The target is a PilZ domain-containing protein from Succinivibrionaceae.

Target sequence: MSGNKERRTFIRVELPIECRVILKGSVYDAKCLDLSATGMSLLLKNGSLAVGDSIQVISDDADDMPHIDAQAKVVRVIDPRSCKYGIKFEE

Starting minibinder sequence: QLPRYARAVEFFRERLERNRGSLSRSELRRIYREASEILAREVPRPDRKAGKANLLWNAFKAGMPAEDIDEVLREVFGEESYEEEEEAAQQ

Here is the predicted structure of the unmutated complex.
């Protein structure tokens, strides 16, 4: 049966940069923690997210850092006490 | 002062700009790999994080498939880049 490789994991690269999360028109402050080919981990500084939320992530302007602007879906709550989430880029 | 990784990122961005998105999948992968190899040769291992993130993001925005991005990361940086393995996910 094809499809045995459903649990592919991707290399994560540390990316400690400030960003904003937009959910349903509201803007929340956040910090990107790492980046992979499919998504990122982020820390939300205010508010909260739920699995299934569709968000936009926009990095703050900073020299020497990538300018991220991406649509994503929250796929995991890594630590609700510290508001840490895993998101997956869409497209 | 330019970041230590600037040459690698400039190499990749210049190739992307020159072709304006007309690169094939295999050409994109080759150029991303070449840029990653420049980073590995010119930037000491502890200082590569921002460069790896910049290259990864540019490859993603250029439309490179996630599998190809991850393959290059593993091939060029595998010993220093690490994703939590299936063993941890299995418990």
């Amino acid at each position: 049966m094809s499809g045995n490789k459903e649990r592919r994991t991707f290399i994560r690269v540390e990316l400690p940069i400030e960003c904003r999360v937009i959910l349903k028109g509201s803007v929340y402050d956040a910090k990107c923690l790492d980046l992979s080919a499919t998504g990122m981990s982020l820390l939300l500084k205010n508010g909260s997210l739920a699995v299934g939320d569709s968000i936009q992530v926009i990095s703050d302007d900073a020299d020497d850092m990538p300018h991220i602007d991406a649509q994503a879906k929250v796929v995991r709550v890594i630590d609700p006490r510290s508001c840490k989430y895993g998101i997956k880029f869409e497209e | 002062q330019l970041p230590r990784y600037a040459r690698a990122v400039e190499f990749f961005r210049e190739r992307l700009e020159r072709n304006r998105g007309s690169l094939s999948r295999s050409e994109l992968r080759r150029i991303y790999r070449e840029a990653s190899e420049i980073l590995a040769r010119e930037v000491p291992r502890p200082d590569r994080k921002a460069g790896k993130a910049n290259l990864l993001w540019n490859a993603f925005k250029a439309g490179m498939p996630a599998e190809d991005i991850d393959e290059v990361l593993r091939e060029v940086f595998g010993e220093e880049s690490y994703e939590e393995e299936e063993e941890a996910a299995q418990q």

All structures and effects on binding described here are predicted by computation, and none has been measured.

Q: How does the starting design respond to P3R+Y82W+E86D, all in binder loops?

A: Its predicted ranking hardly moves, so it stays the current lead. Arg3 keeps proline's packing against the target's Asp64 and adds a salt bridge, while Trp82 only grazes the target's Arg12 and Asp86 makes no lasting contact. The binder's Arg74 loses its hydrogen bond to the backbone of target Thr9, which may offset any gain.

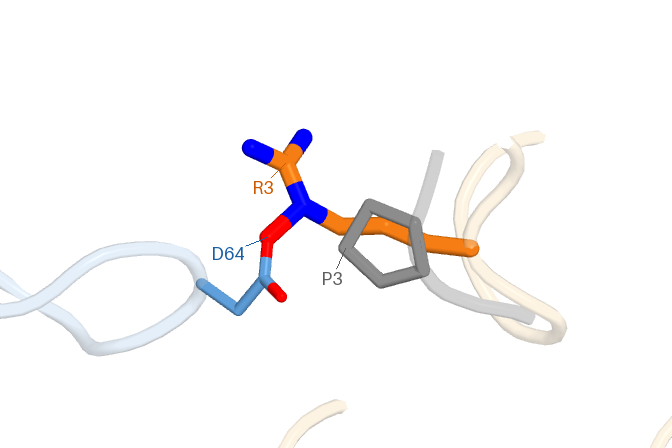
P3R beside target Asp64, with the old side chain in gray, the new one in orange and target residues in blue. The close-ups each come from a single predicted structure, whose polar contacts are dashed; a bond that most other predictions lack is treated as absent in the text.

Q: What happens with L56N+F60I in binder helix 3, plus E84Q in a loop?

A: This mutant is far less likely to bind, by the model, and cannot be placed reliably on the target. In the current lead, Leu56 lies against target Leu35 and Ser36, Phe60 lies against target Phe89, and Glu84 has no stable partner. A polar asparagine and the loss of an aromatic ring plausibly weaken this hydrophobic patch, though the new contacts are unknown.

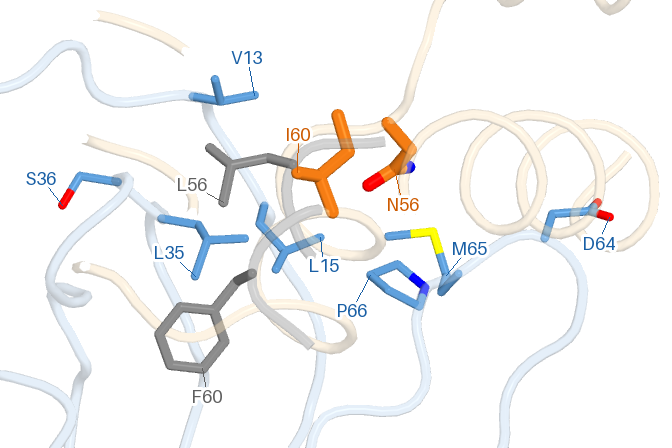
L56N+F60I laid onto the earlier design's pose, near target Val13, Leu15, Leu35 and Ser36.

Q: Where does K49Q+A53P+E83M rank?

A: It is about level with the current lead in the prediction and is not kept. In helix 3, Gln49 gives up lysine's salt bridge to target Glu14, while Pro53 retains alanine's contact with target Leu15 and also reaches Val13. Met83, in a loop, just brushes target Arg7, Arg8 and Thr9. Either the salt bridge matters little or the added packing compensates.

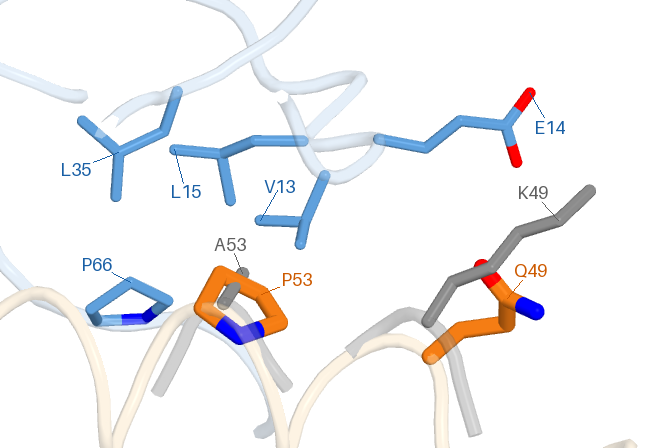
A53P+K49Q with target Val13, Glu14 and Leu15.

Q: What does L56V+W57Y do in helix 3?

A: The pair is predicted to diminish binding and is dropped. The binder's Trp57 nestles among target Leu35, Pro66, Ile68, Ala70 and Phe89 and hydrogen-bonds to the His67 backbone. Tyr57 bonds to the target's Asp69 backbone instead and loses Pro66 and Ala70, while Val56 keeps Leu35 but loses Ser36. The smaller side chains probably fill this surface less well, despite some new contacts elsewhere.

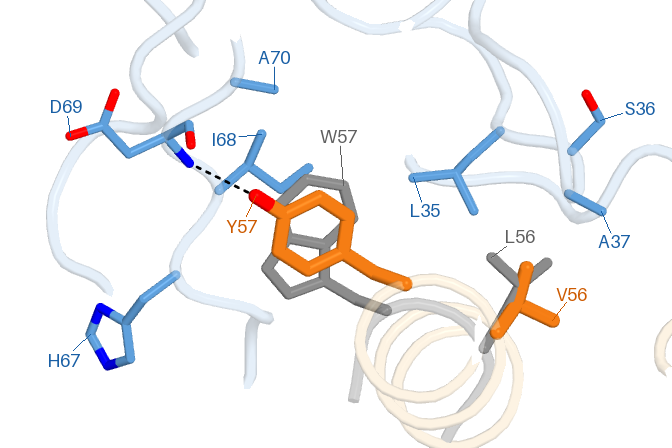
W57Y+L56V with target Leu35, Ser36, His67, Ile68, Asp69 and Ala70.

Q: How does Y5H+E71D fare, in helices 1 and 4?

A: It comes out ahead in the prediction and becomes the current lead. Like tyrosine, His5 rests against target Asp64 and hydrogen-bonds to its backbone. Neither glutamate nor aspartate at binder position 71 holds a steady contact at this stage, so the contacts do not explain the gain.

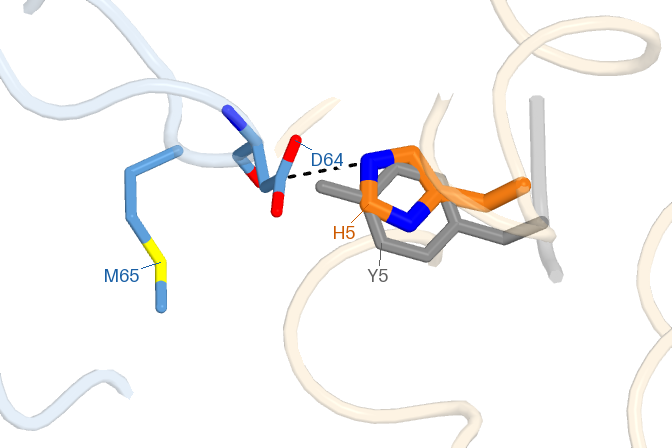
Y5H with target Asp64 and Met65.

Q: What follows from adding K49E+L56Y+E87D?

A: The mutant ranks lower for predicted binding, and the current lead stands. Glu49 hydrogen-bonds to the backbone of target Glu14 but replaces a salt bridge with neighboring negative charges. Tyr56 keeps leucine's partners and bonds to the target's Ser36 backbone, yet the binder's Trp57 loses target Leu35. Asp87 stays free in its loop. Charge repulsion, crowding by tyrosine or both could be responsible.

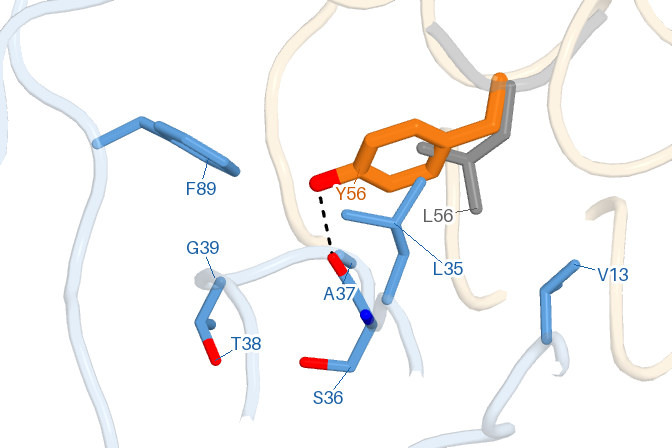
L56Y with target Val13, Leu35, Ser36 and Ala37.

Q: What is the effect of H5M+K61Y+I69P, spread across helices 1, 3 and 4?

A: It falls far behind in the prediction, with no trustworthy bound arrangement. In the current lead, His5 engages target Asp64, Lys61 skims target Asp69 and Ile69 sits against target Ala37. Proline lacks the backbone NH that helical hydrogen bonding uses, so Pro69 may distort helix 4, but the other replacements could share the blame.

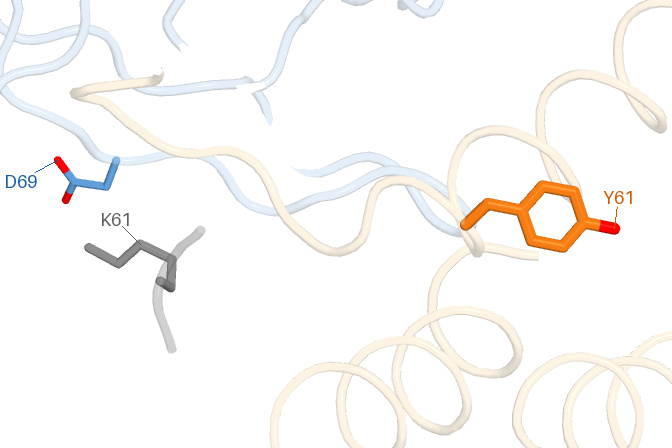
K61Y laid onto the earlier design's pose, near target Asp69.

Q: How does helix 3 take A50V+N54H?

A: These replacements are predicted to boost binding, and both pass into the current lead. Val50 presents a larger hydrophobic group to target Met65, which alanine also touched. His54 preserves asparagine's hydrogen bond to the target's Asp64 backbone and its contact with Pro66, and adds Met65. Better coverage of this target loop may explain the gain, even though the binder's His5 lets go of Asp64.

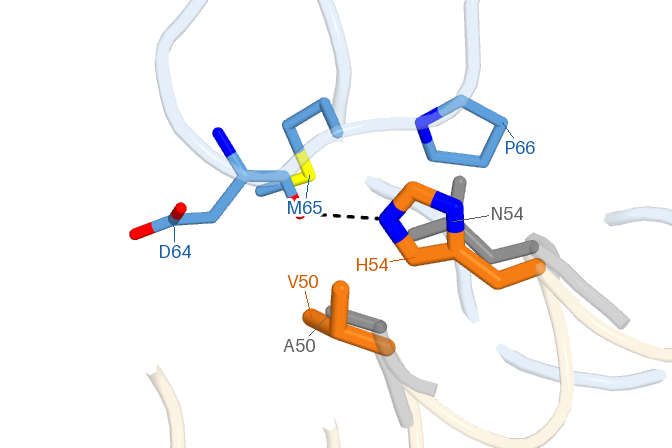
N54H+A50V with target Asp64, Met65 and Pro66.

Q: What about E80Y+E84H in the binder's C-terminal tail?

A: Predicted binding is essentially unchanged, and neither is retained. Tyr80 makes a glancing contact with target Ile11 where glutamate had none, and His84 loses an equally faint one with target Thr9. Both positions appear peripheral.

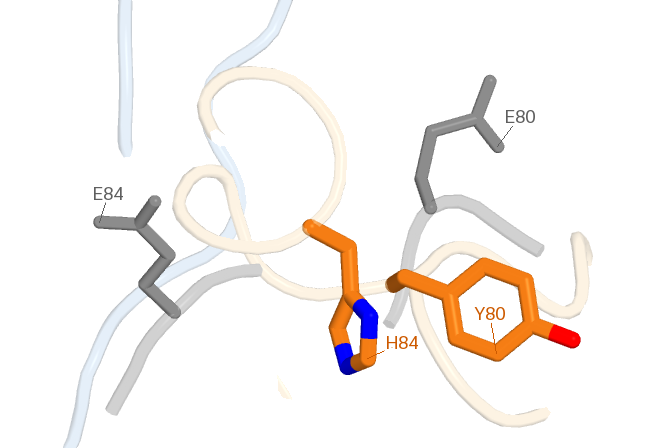
E84H+E80Y with the old binder laid onto the new pose and no target residue near enough to draw.

Q: How does A66Q+E85R compare with the current lead?

A: The model finds it about as likely to bind, so the current lead remains. In helix 4, Gln66 keeps alanine's contact with target Ala37 but trades Phe10 for Thr38, suggesting room for a longer polar side chain. In the tail, Arg85 loses glutamate's light touch on target Thr9. The salt bridge from binder Lys49 to target Glu14 also disappears without an evident net cost.

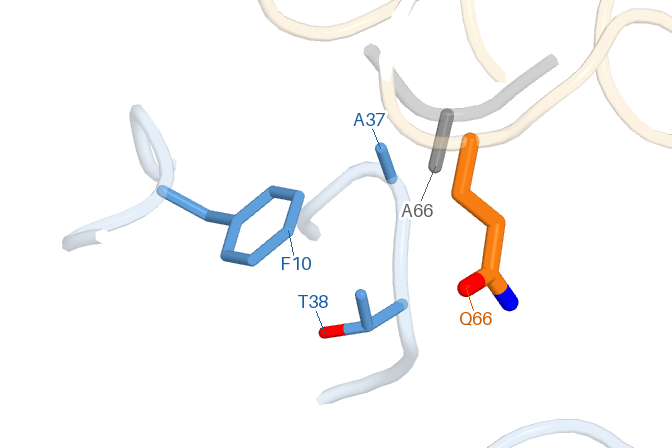
A66Q with target Phe10, Ala37 and Thr38.

Q: What does the model make of K61L+E87D?

A: It ranks about the same and is set aside. Lys61 in helix 3 only skims target Asp69, and leucine there finds no steady partner. Binder position 87 stays unengaged with either acid, so little changes at the interface.

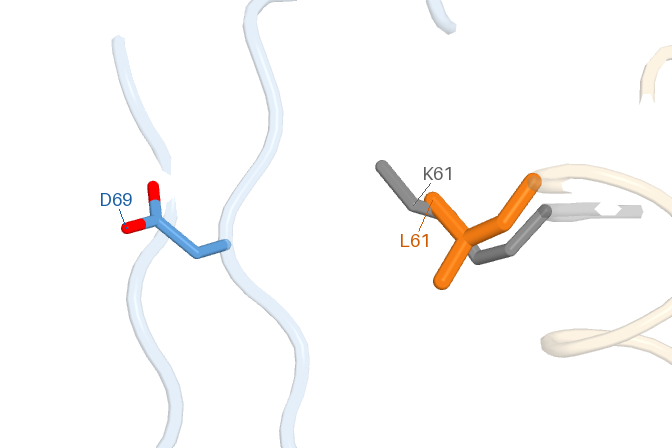
K61L near target Asp69.

Q: Where does K49M+E87I land?

A: The prediction is a near tie, leaving the current lead in place. Met49 cannot form lysine's salt bridge, but it still lies along target Glu14 and extends to Pro16. Ile87 has no stable contact. As with glutamine earlier, a positive charge at binder position 49 looks dispensable.

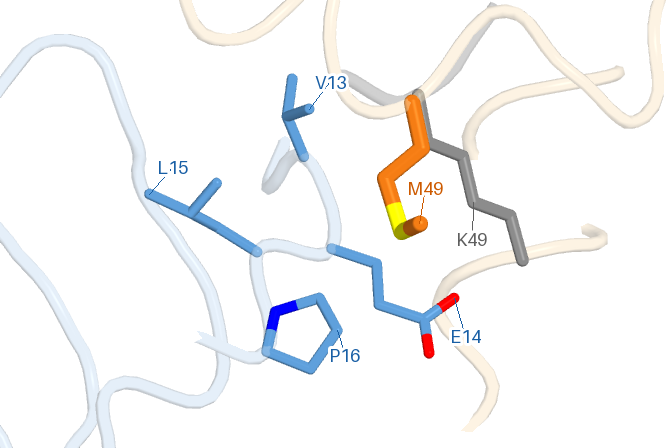
K49M with target Val13, Glu14, Leu15 and Pro16.

Q: What comes of L2P in the N-terminal loop together with K52I+F60R in helix 3?

A: This mutant is more likely to bind, by the model, and takes over as the current lead. Arg60 packs against target Phe89 as phenylalanine did and adds a hydrogen bond to the Glu90 backbone. Arginine suits such a site because its long stem can lie against a ring while its tip donates hydrogen bonds. Ile52 touches target Val13 more lightly than lysine did, and Pro2, like leucine, has no steady contact. Nearby, binder Lys49 shifts from target Glu14 to Val13, and Val50 replaces Ala53 against target Leu15. Arg60 is a plausible contributor, but it is not tested alone.

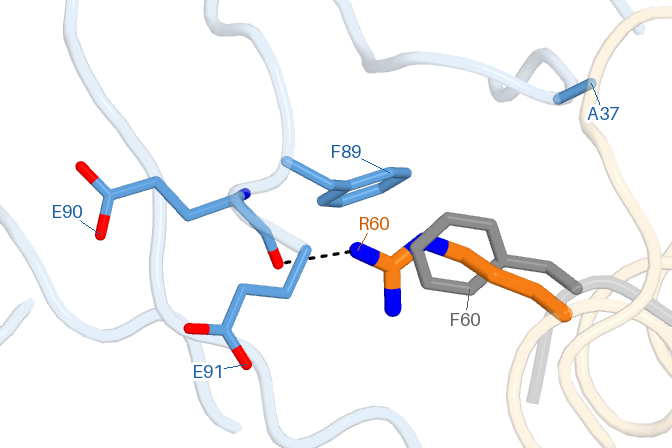
F60R with target Ala37, Phe89, Glu90 and Glu91.

Q: How does the current lead respond to A53K+R60F in helix 3 and L73F in helix 4?

A: Predicted binding drops sharply, and the mutant is discarded. The binder shifts on the target. Ala53 had rested on target Pro66, whereas Lys53 pushes among Val13, Leu15, Ile17 and Leu35 and hydrogen-bonds to the Leu15 backbone. Phe60 keeps target Phe89 but loses the bond to Glu90, and Phe73 adds target Val13 to leucine's Ile11 contact. Forcing a long, charged side chain among hydrophobic residues is probably costly, although the other replacements may contribute.

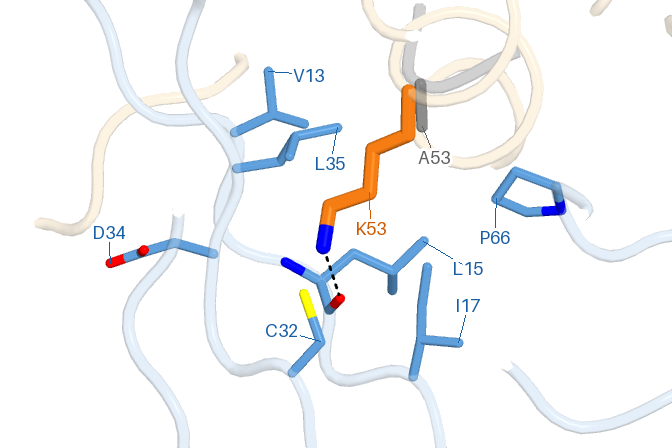
A53K with target Val13, Leu15, Ile17, Leu35 and Pro66.

Q: What is the result of the loop replacements M64I+E85Q?

A: They make no clear difference to the prediction and are not adopted. Binder position 64 has no lasting contact as methionine or isoleucine, and Gln85 gives up only a marginal touch on target Arg12.

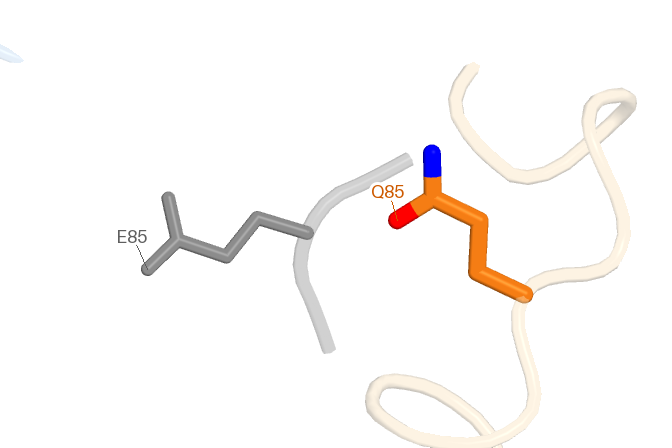
E85Q with the old binder laid onto the new pose and no target residue within drawing range.

Q: How does K49R+E86A+Q90S perform?

A: It ranks alongside the current lead without displacing it. Arg49 lies against target Val13 just as lysine does, a conservative exchange between long, positive side chains. Binder positions 86 and 90 are unengaged before and after.

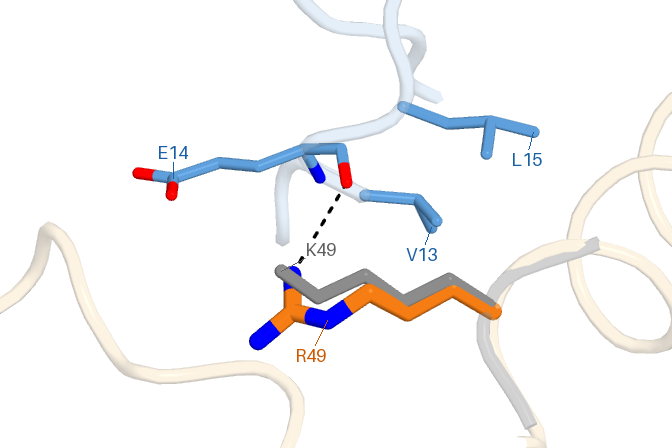
K49R with target Val13, Glu14 and Leu15.

Q: And if the combination is K49R+H54N?

A: Predicted binding holds steady, and the current lead is kept. Arg49 again meets target Val13. Asn54 retains the hydrogen bond to the target's Asp64 backbone and the Pro66 contact, but no longer packs against Asp64 or Met65. Binder His5 and Val50 pick up Asp64, perhaps compensating. Histidine at 54 thus seems unnecessary when Val50 is present.

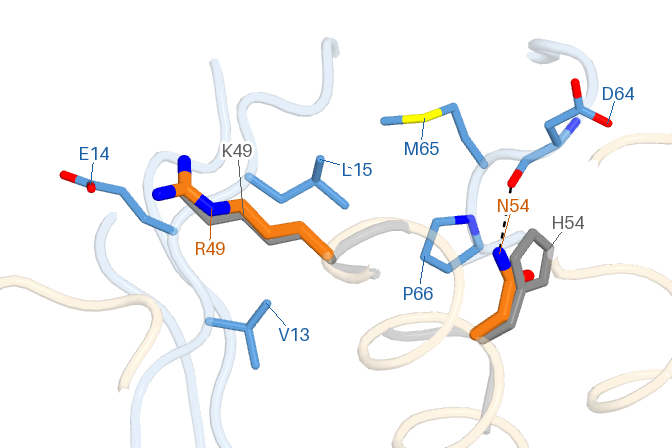
H54N+K49R with target Val13, Glu14, Asp64, Met65 and Pro66.

Q: What happens with L56F+E83D?

A: The mutant comes out behind in the prediction and is not kept. Leu56 spans target Leu35, Ser36 and Ala37, while Phe56 loses Ala37. In the tail, Asp83 leaves the like-charged target Glu14 and just brushes Thr9. Easing that repulsion is unlikely to hurt, so the ring's poorer fit is the likelier cause.

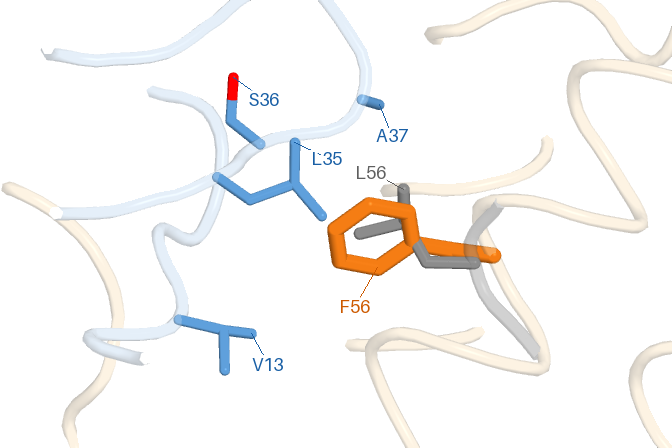
L56F with target Val13, Leu35, Ser36 and Ala37.

The best design overall carries L2P+Y5H+A50V+K52I+N54H+F60R+E71D and ranks far higher than the start, with a confidently predicted interface.

Final sequence: QPPRHARAVEFFRERLERNRGSLSRSELRRIYREASEILAREVPRPDRKVGIAHLLWNARKAGMPAEDIDDVLREVFGEESYEEEEEAAQQ

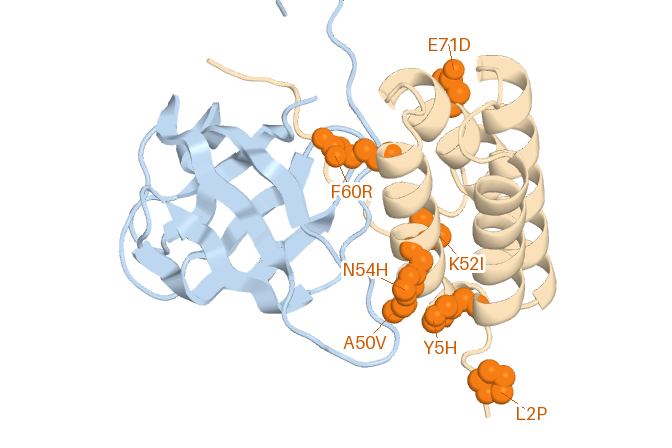
The whole final complex, with the target pale blue, the binder pale orange and side chains that differ from the start as orange spheres.

The predictions favor a binder that covers the target's hydrophobic surface with well-fitted side chains from helix 3. Tryptophan suits binder position 57, against target Leu35, Ile68, Ala70 and Phe89, with a hydrogen bond to the His67 backbone. Leucine suits 56, over target Leu35 through Ala37. Mutants with asparagine, valine, tyrosine or phenylalanine there all rank lower, though each carries other replacements. A compact residue fits 53, valine at 50 covers target Leu15 and Met65, and histidine or asparagine at 54 bonds to the target's Asp64 backbone. Arginine at 60 combines packing on target Phe89 with a bond to the Glu90 backbone.

Helix 4 holds the other side of the modelled interface. Binder Ala66 and Ile69 meet target Ala37, while Leu73 and Arg74 meet target Ile11, with Arg74 also bonding to the Thr9 backbone. In the final model, the binder's acidic Asp70 and Asp71 form salt bridges with target Arg8. Position 49 tolerates several neutral or positive side chains, and the tail seems largely indifferent to replacement, although binder Glu87 ends up paired with target Arg12.

Judging from mutants that each combine several changes, the predictions argue against reshaping Leu56 or shrinking Trp57, placing lysine at 53 or proline at 69, and setting an acid at 49 opposite the target's Glu14.